# Shaping a nanobody against a single-stranded DNA-binding protein

The target, a single-stranded DNA-binding protein from Bacteroidales: MKKIENSFCVSGFIGQDATIREFQNASVARFSLAVSHGEKDKEGKVQYTSAFVNLEAWRKNEAKSSFDILKKGTLITCQGYLKPETWTGEDGKERNRINWVVTKFYPAEEIEQGKKG

The starting nanobody: QVQLVESGGGLVQAGGSLRLSCAASGSGFRIADAGWYRQAPGKQRDFLAVILSGGSATYADSVKGRFTISRDNAKNTAYLQMNSLKVEDTAVYYCAAIIVESGARAYWGQGTQVTVSS

Structure prediction before any mutation:
Amino acid sequence: MKKIENSFCVSGFIGQDATIREFQNASVARFSLAVSHGEKDKEGKVQYTSAFVNLEAWRKNEAKSSFDILKKGTLITCQGYLKPETWTGEDGKERNRINWVVTKFYPAEEIEQGKKG
Amino acid sequence: QVQLVESGGGLVQAGGSLRLSCAASGSGFRIADAGWYRQAPGKQRDFLAVILSGGSATYADSVKGRFTISRDNAKNTAYLQMNSLKVEDTAVYYCAAIIVESGARAYWGQGTQVTVSS
Repeated sequence: MKKIENSFCVSGFIGQDATIREFQNASVARFSLAVSHGEKDKEGKVQYTSAFVNLEAWRKNEAKSSFDILKKGTLITCQGYLKPETWTGEDGKERNRINWVVTKFYPAEEIEQGKKG
Repeated sequence: QVQLVESGGGLVQAGGSLRLSCAASGSGFRIADAGWYRQAPGKQRDFLAVILSGGSATYADSVKGRFTISRDNAKNTAYLQMNSLKVEDTAVYYCAAIIVESGARAYWGQGTQVTVSS
């Protein structure tokens, strides 16, 4: 077992219905998630930033219906890993991006805090 | 501890209006993104609207033009203005939010009843 970790777990609102594309053996859903992070400054005030993160999820075609929850406004938790992708651009320069691959996603309704308050 | 508290529900005649509020309690916690949902008896929970930290809002087709989501960051509160209410809008209304402190976590409120009489 390697000690090197490559994983993420984030919750947020889906901004638009996922775009779904079917291939011979699998389907992919692509969607964006509003992800926020907050920190307290030295005075104790919360400072925060938010950004959309583009995510993709893969399923076998017989499991494609699991994508039905990937609708705008869904408050969802996504777990997965970061997949580096590299290529040579038309200008001859090496390019890369990070692809956020979701392996597990579910509604964030099972929150132990705040649900009953 | 952080709690989301909805308020502003109640009984209203059809054609009337209500404004729901969703406030985060607790020092040092800020609402980053907030959404409104509703659930009528025996039905699934429906998405109504979401407002992101930058003020961008998205609505369910069923409420476009009648409902407006907004926020007041100084009061750490999100609002749902509901106009031209119909009997079919009768439901428990829920607020959900991403609340930030030293990270971000999702929270749901307890819900507030809205009853629209004909």

The site lies mostly on the target's strands. One patch, around target Phe13, Lys72 and Leu75, meets the binder's framework and parts of its CDR loops. Another, around target Ser36, Tyr48, Ser50 and Phe52, meets all three CDRs. Numbering is sequential along each chain and follows no antibody scheme.

Every structure and every effect on binding here comes from a computed model of the interface, and none is measured. Each trial alters the template, meaning the best design so far.

## The loops around target Tyr48 and Gly114

Binder Arg30, in CDR1, rests against target Val46 and Tyr48. Does R30S confer improved recognition of the target?

Prediction: No; recognition is essentially unaffected, and the template stays. Serine gives up target Val46 but still touches Tyr48 and hydrogen-bonds to it through the backbone. The long, charged side chain appears dispensable.

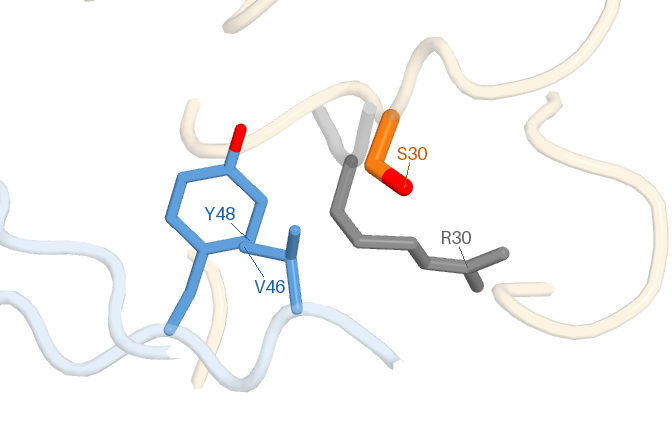
R30S, with the old side chain in gray, the new one in orange, and target Val46 and Tyr48 in blue. Here and below, any dashes link polar atoms that lie close in one sampled model; only those that persist from model to model count as bonds in the text.

Binder Tyr107, in CDR3, lies against target Gly114. Were the binder to carry Y107I, how would it fare relative to the template?

Prediction: Likely on par, so tyrosine remains. Isoleucine finds no lasting partner, which suggests that the original contact contributes little.

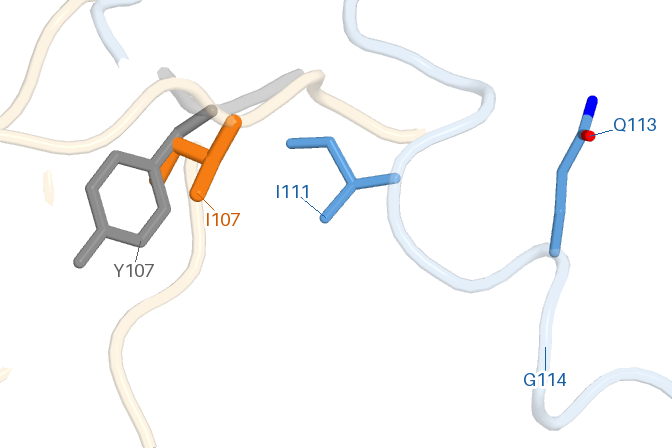
Y107I with target Ile111, Gln113 and Gly114.

Binder Ser53, in CDR2, touches target Tyr48 and hydrogen-bonds to Ser50. How should the S53A variant be ranked in binding the target?

Prediction: Above the template, which it replaces. Alanine sits against target Tyr48 and Thr49, while target Ser50 now bonds to binder Asp33. Removing the hydroxyl may free Ser50 for a better partner, although that same bond appears in both earlier trials without a benefit.

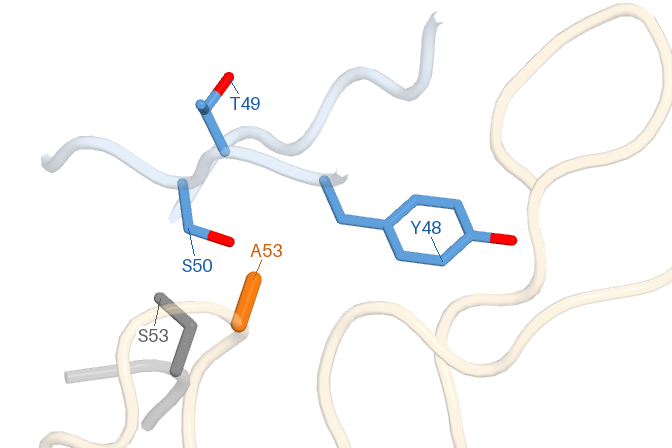
S53A with target Tyr48, Thr49 and Ser50.

In the binder's CDR1, Ile31 grazes target Tyr48 and Gly35 grazes target Phe13. In CDR2, Ala53 meets target Tyr48 and Thr49, and the Tyr59 backbone bonds to target Lys72. What's the verdict on I31L/G35L/A53G/Y59F?

Prediction: Unfavourable, with much weaker binding, and the set is dropped. The binder cannot be placed reliably, so no contacts explain the loss. Crowding at position 35 or a looser CDR2 is plausible, but no single substitution can be blamed.

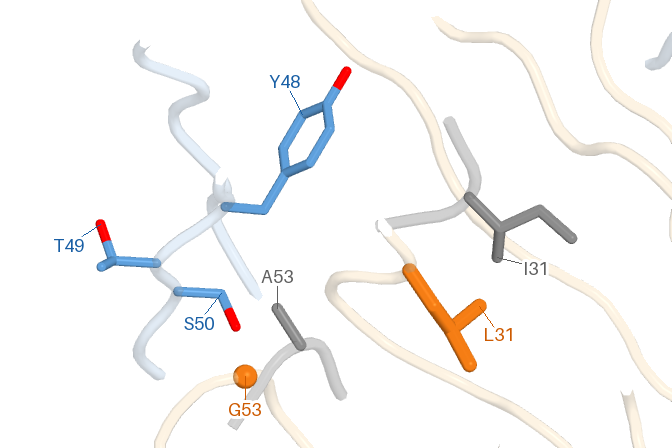
A53G and I31L with target Tyr48, Thr49 and Ser50.

## The face of the target's strands

Binder Leu52, in CDR2, nestles against target Ala34, Ser50 and Phe52. What's the binding outcome of L52S?

Prediction: A large reduction, so leucine stays. No dependable bound arrangement emerges. A small, polar serine probably cannot cover this largely nonpolar patch.

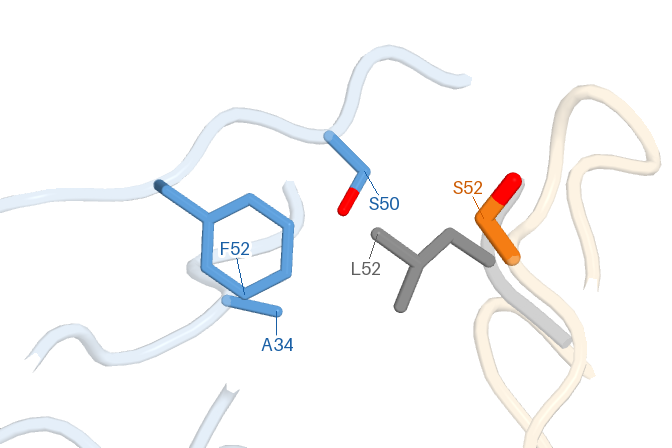
L52S with target Ala34, Ser50 and Phe52.

Binder Val100, in CDR3, touches target Tyr48. Does V100Y improve recognition?

Prediction: No, recognition worsens, and valine is kept. Tyrosine reaches target Gly38, Val46 and Tyr48, with a backbone hydrogen bond to the last. However, binder Asp33 loses its bond to target Ser36, and binder Ile98 leaves target Ser11 and Gly12. Accommodating the ring may disturb more valuable contacts.

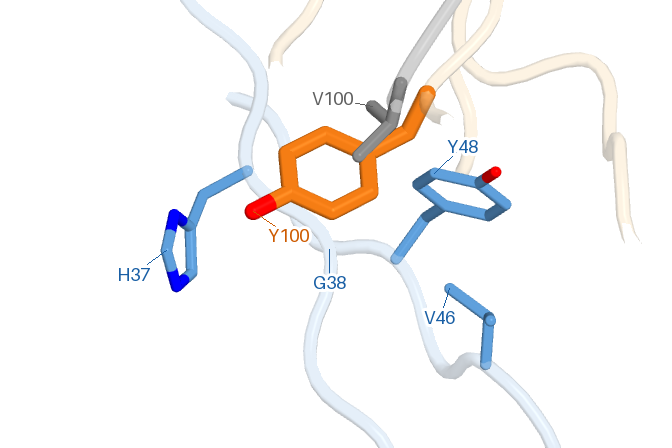
V100Y with target His37, Gly38, Val46 and Tyr48.

Binder Ile98, also in CDR3, spans target Ser11, Gly12, Phe13 and Leu75. How would a binder carrying I98Y fare?

Prediction: Likely worse than the template, which stands. Tyrosine touches target Ser11 and bonds to its backbone but abandons the other partners. The hydrogen bond seems a poor trade for isoleucine's hydrophobic fit.

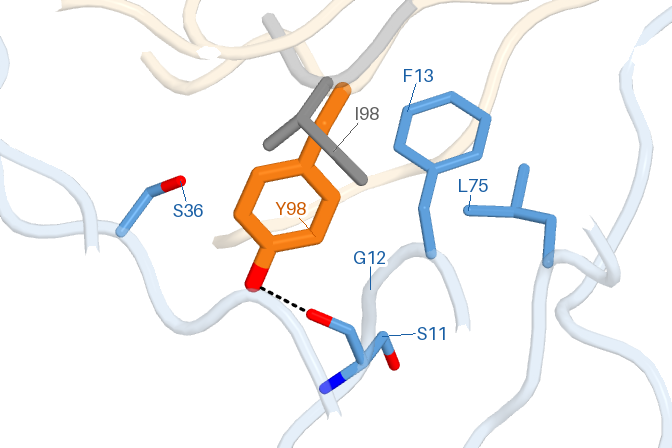
I98Y with target Ser11, Gly12, Phe13 and Leu75.

## CDR1 and CDR2 beside target Tyr48

Binder Ala53 lies against target Tyr48 and Thr49. Where should A53L rank?

Prediction: Far below the template, so alanine remains. The model finds no convincing placement for the binder. Leucine's branched shape may fit poorly here, though this need not apply to every larger side chain.

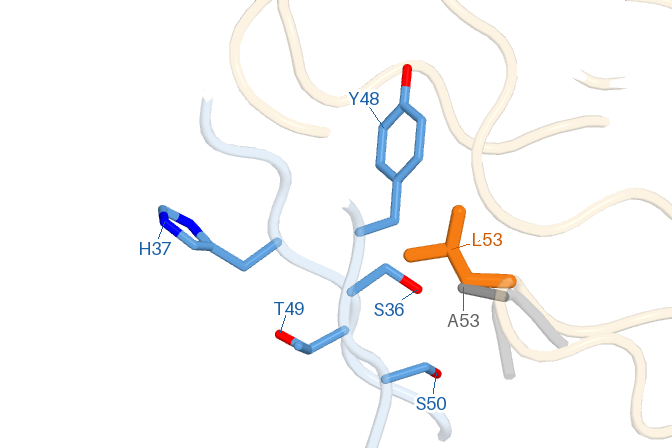
A53L with target Tyr48, Thr49 and Ser50.

Binder Arg30 still meets target Val46 and Tyr48. What's the verdict on R30M?

Prediction: Neutral. Binding is about the same, and the template is unchanged. Methionine keeps only target Tyr48. As with serine, neither the charge nor the contact with Val46 seems necessary.

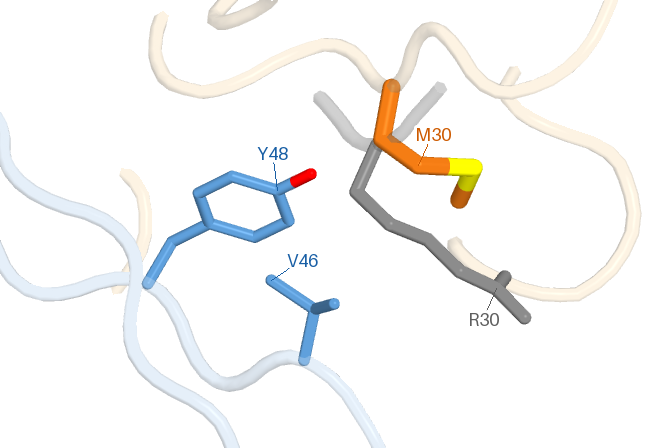
R30M with target Val46 and Tyr48.

In CDR1, binder Ala32 touches target Tyr48, while binder Asp33 touches target Phe13 and bonds to Ser36 and Ser50. In CDR2, binder Ser56 has no stable partner and Thr58 meets target Lys72. What's the binding outcome of A32G/D33N/S56T/T58N?

Prediction: A reduction, and none is carried forward. Gly32 only brushes target Ser36, Asn33 loses the bond to that serine, Thr56 stays unengaged, and Asn58 skims target Gly15 and Lys72. Binder Leu52 also loses target Ala34. The interface thins in several places, so the cause cannot be singled out.

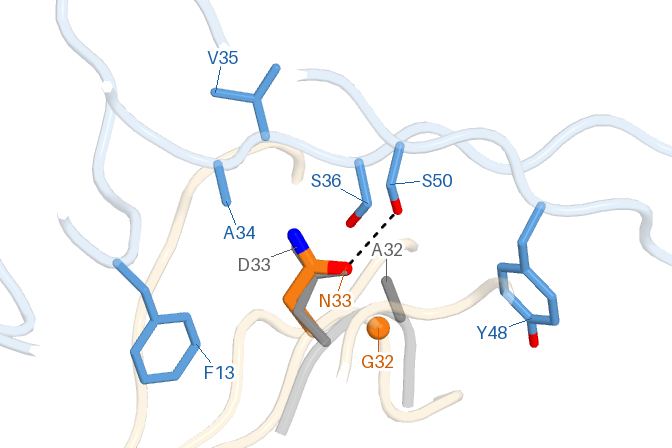
D33N and A32G with target Phe13, Ser36, Tyr48 and Ser50.

## Around target Phe13 and Leu75

Binder Tyr107 makes only glancing contact with target Leu75 in this template. Does Y107W confer improved recognition?

Prediction: No; recognition is much the same, and tyrosine stays. Tryptophan holds no steady contact. Binder Asp61 gains a salt bridge to target Lys72, and binder Glu101 a hydrogen bond to target Tyr48, without evident benefit.

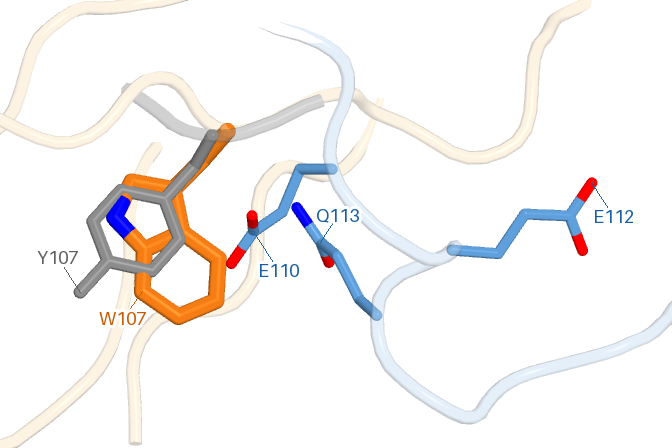
Y107W with target Glu110, Glu112 and Gln113.

Binder Arg30 meets target Val46 and Tyr48, and the binder's Tyr59 backbone bonds to target Lys72. Binder Gly35 and Ala96, the latter in CDR3, both skim target Phe13, and Ala96 also skims target Leu75. Were the binder to carry R30S/G35R/Y59F/A96M, how would it fare?

Prediction: Likely far worse than the template, which is retained. No trustworthy complex emerges. R30S alone is tolerated in the starting design, so suspicion falls on the others. Both sets that enlarge Gly35 fare badly, but both also contain Y59F, leaving crowding near target Phe13 a conjecture.

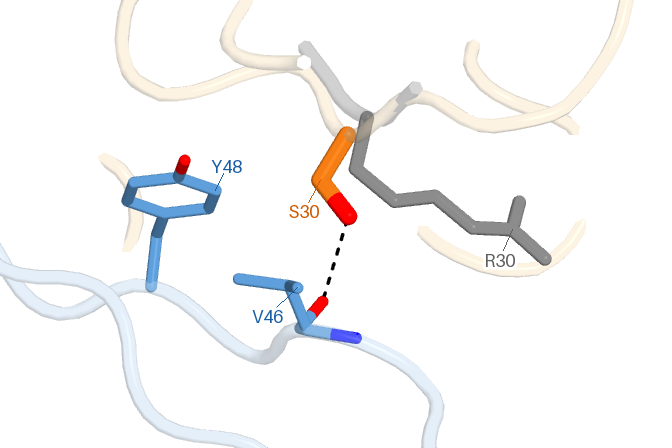
R30S with target Val46 and Tyr48.

Binder Ala32 and Val100 touch target Tyr48, binder Thr58 touches target Lys72, and binder Ala96 grazes target Phe13 and Leu75. How should A32L/T58W/A96T/V100L be ranked?

Prediction: Above the template, and the whole set is carried forward. Trp58 spreads across target Phe13, Ile14, Gly15, Phe52 and Lys72 and bonds to the Ile14 backbone. Leu32 reaches target Ser36, His37 and Tyr48, Thr96 meets target Phe13, and Leu100 meets target Gly38. Broader nonpolar coverage probably helps, but this trial cannot apportion the credit.

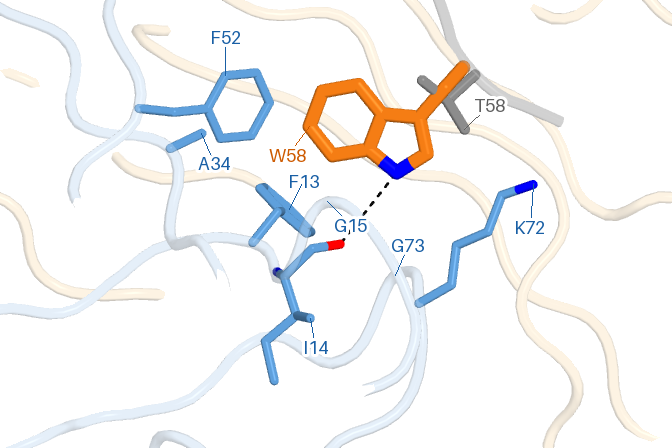
T58W with target Phe13, Ile14, Gly15, Phe52 and Lys72.

## Around target Ser36 and Ser50

Binder Ala53 now rests on target Tyr48 alone. What's the verdict on A53H?

Prediction: Neutral, with binding little changed, so alanine stays. Histidine lies against target Tyr48 and adds a backbone hydrogen bond to it, while binder Leu52 and Gly54 lose target Ser50. Size alone therefore seems not to govern position 53. A flat ring may fit where leucine does not, or this template may be more accommodating.

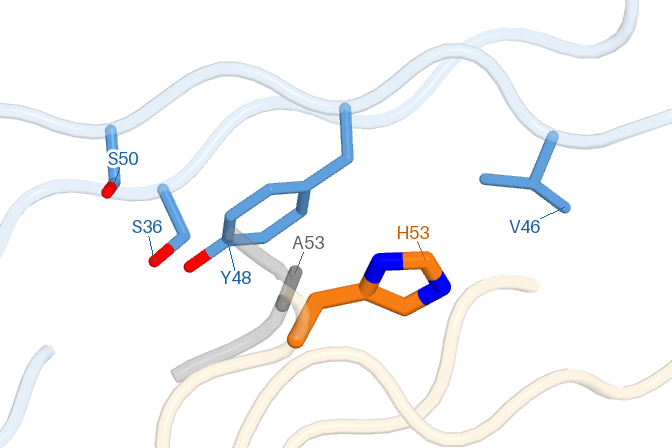
A53H with target Ser36, Val46, Tyr48 and Ser50.

Binder Leu52 now covers target Ala34 and Ser50. What's the binding outcome of L52D?

Prediction: A large reduction, and leucine is kept. As with serine, the binder has no reliable placement. Burying a charge is costly, and both results point to a need for hydrophobic bulk here.

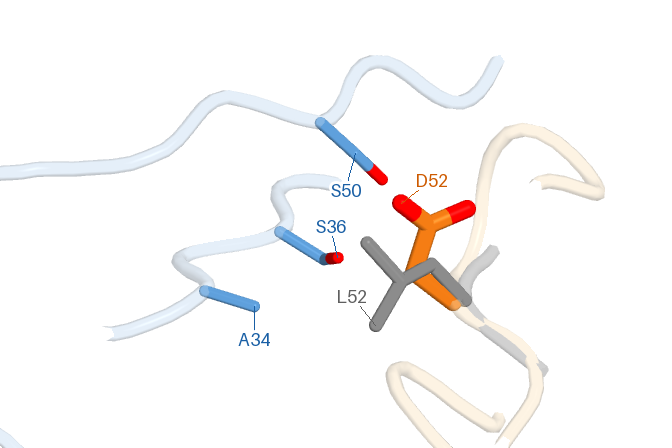
L52D, laid onto the template's pose, with target Ala34, Ser36 and Ser50.

Binder Asp33 touches target Phe13 and hydrogen-bonds to Ser36. Does D33N improve recognition?

Prediction: No, recognition worsens greatly, so aspartate stays. Asparagine keeps both contacts, and only the backbone bond from binder Gly54 to target Ser50 disappears. The contacts do not explain so large a loss. Aspartate's charge or its paired acceptor oxygens may matter, which would also fit the earlier set containing D33N.

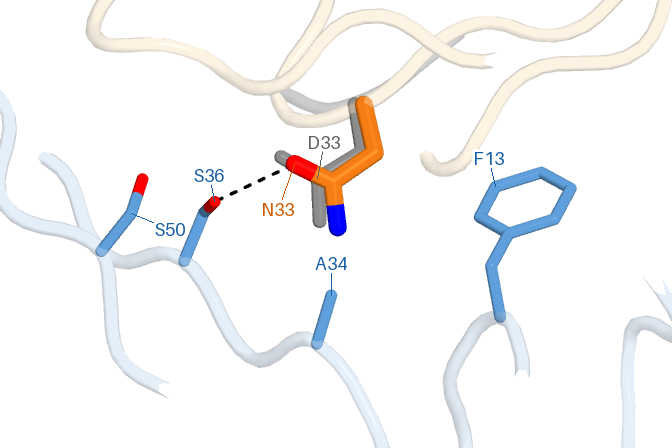
D33N with target Phe13, Ala34, Ser36 and Ser50.

Binder Leu32 lies across target Ser36, His37 and Tyr48. How would the binder fare with L32S?

Prediction: Likely worse than the template, which stands. Serine keeps only target Tyr48, and binder Leu100 shifts from target Gly38 to Tyr48. Leucine's reach across the strands appears useful.

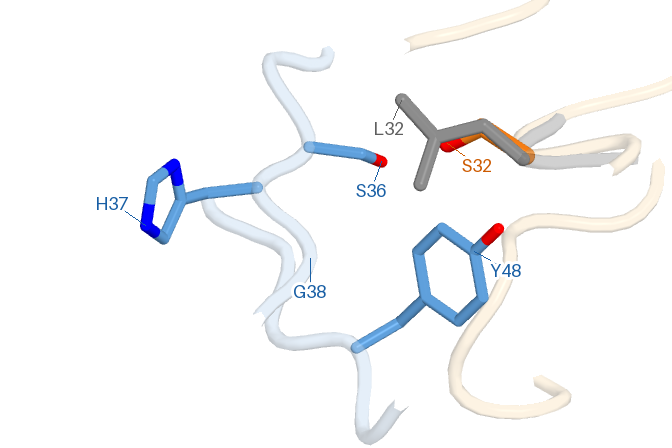
L32S with target Ser36, His37, Gly38 and Tyr48.

## The flanks of target Phe13

Binder Trp58 covers target Phe13, Ile14, Gly15, Phe52 and Lys72, and bonds to the Ile14 backbone. Where should W58N rank?

Prediction: Far below the template, so tryptophan remains. Asparagine offers only a hydrogen bond to the backbone of target Gly15, and binder Tyr37 loses target Phe13. The broad ring surface is probably what makes tryptophan valuable.

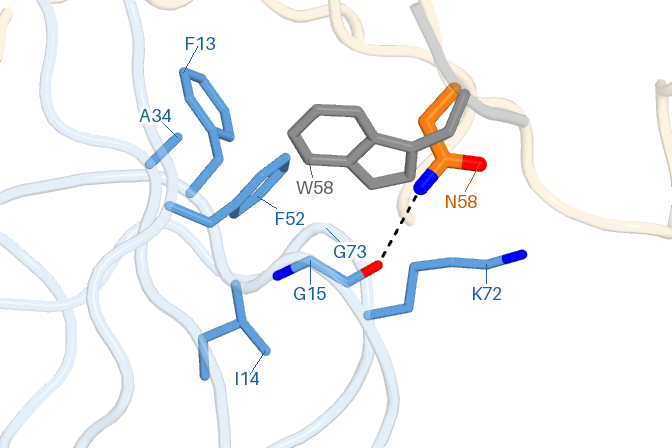
W58N with target Phe13, Ile14, Gly15, Phe52 and Lys72.

Binder Thr96 presses on target Phe13. What's the verdict on T96A?

Prediction: Favourable: binding improves, and this becomes the template. Alanine only brushes target Phe13 and Leu75, but binder Ile98 regains target Ser11 and Gly12, and binder Trp108 regains target Leu75. The smaller residue may let its neighbours settle closer. Threonine thus appears to be a liability that arrived within a helpful set.

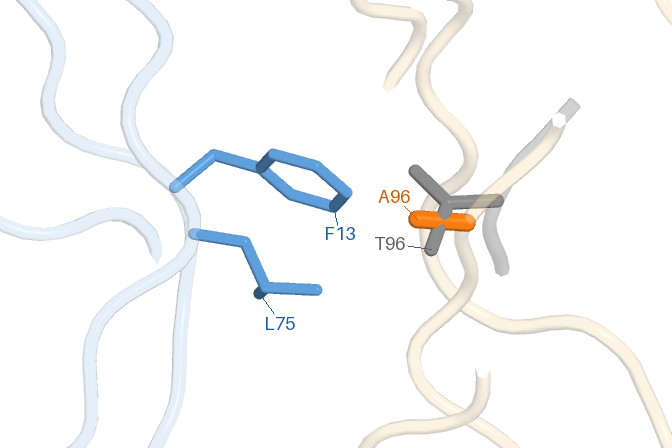
T96A with target Phe13 and Leu75.

## The whole interface

The best design carries A32L/S53A/T58W/V100L and is predicted to bind far better than the starting nanobody, with a confidently modelled interface.

Its sequence: QVQLVESGGGLVQAGGSLRLSCAASGSGFRILDAGWYRQAPGKQRDFLAVILAGGSAWYADSVKGRFTISRDNAKNTAYLQMNSLKVEDTAVYYCAAIILESGARAYWGQGTQVTVSS

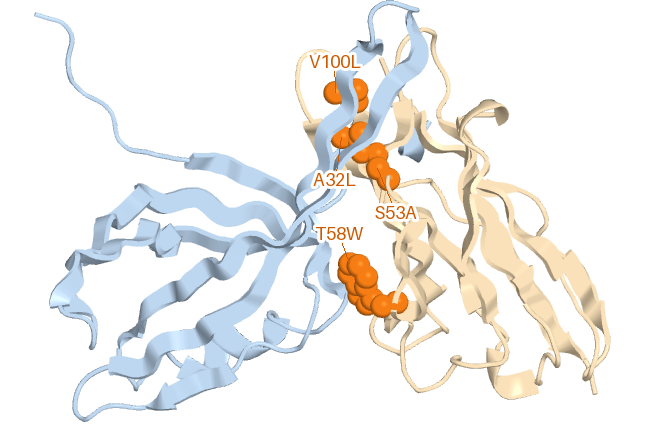
The final complex, with the target in pale blue, the binder in pale orange, and side chains that differ from the start as orange spheres.

What does this target want from a binder? The predictions favour hydrophobic cover over its strands: a broad aromatic at binder position 58 beside target Phe13, leucine at 52 over target Ala34 and Phe52, isoleucine at 98 against target Phe13 and Leu75, and leucine at 32 between target Ser36 and Tyr48. Among these they favour aspartate at binder position 33, bonded to target Ser36. Binder Tyr37, Phe47, Val50 and Trp108 also line the modelled interface, though no trial varies them.

Alanine is favoured at binder positions 96 and 53, with histidine tolerated at 53. Binder positions 30 and 107 accept the substitutions tried, and the separate worth of Leu100 is unknown.

The predictions argue against small polar residues at binder positions 32, 52 and 58, asparagine at 33, leucine at 53, and tyrosine at 98 or 100. Less certainly, they also argue against bulk at 35.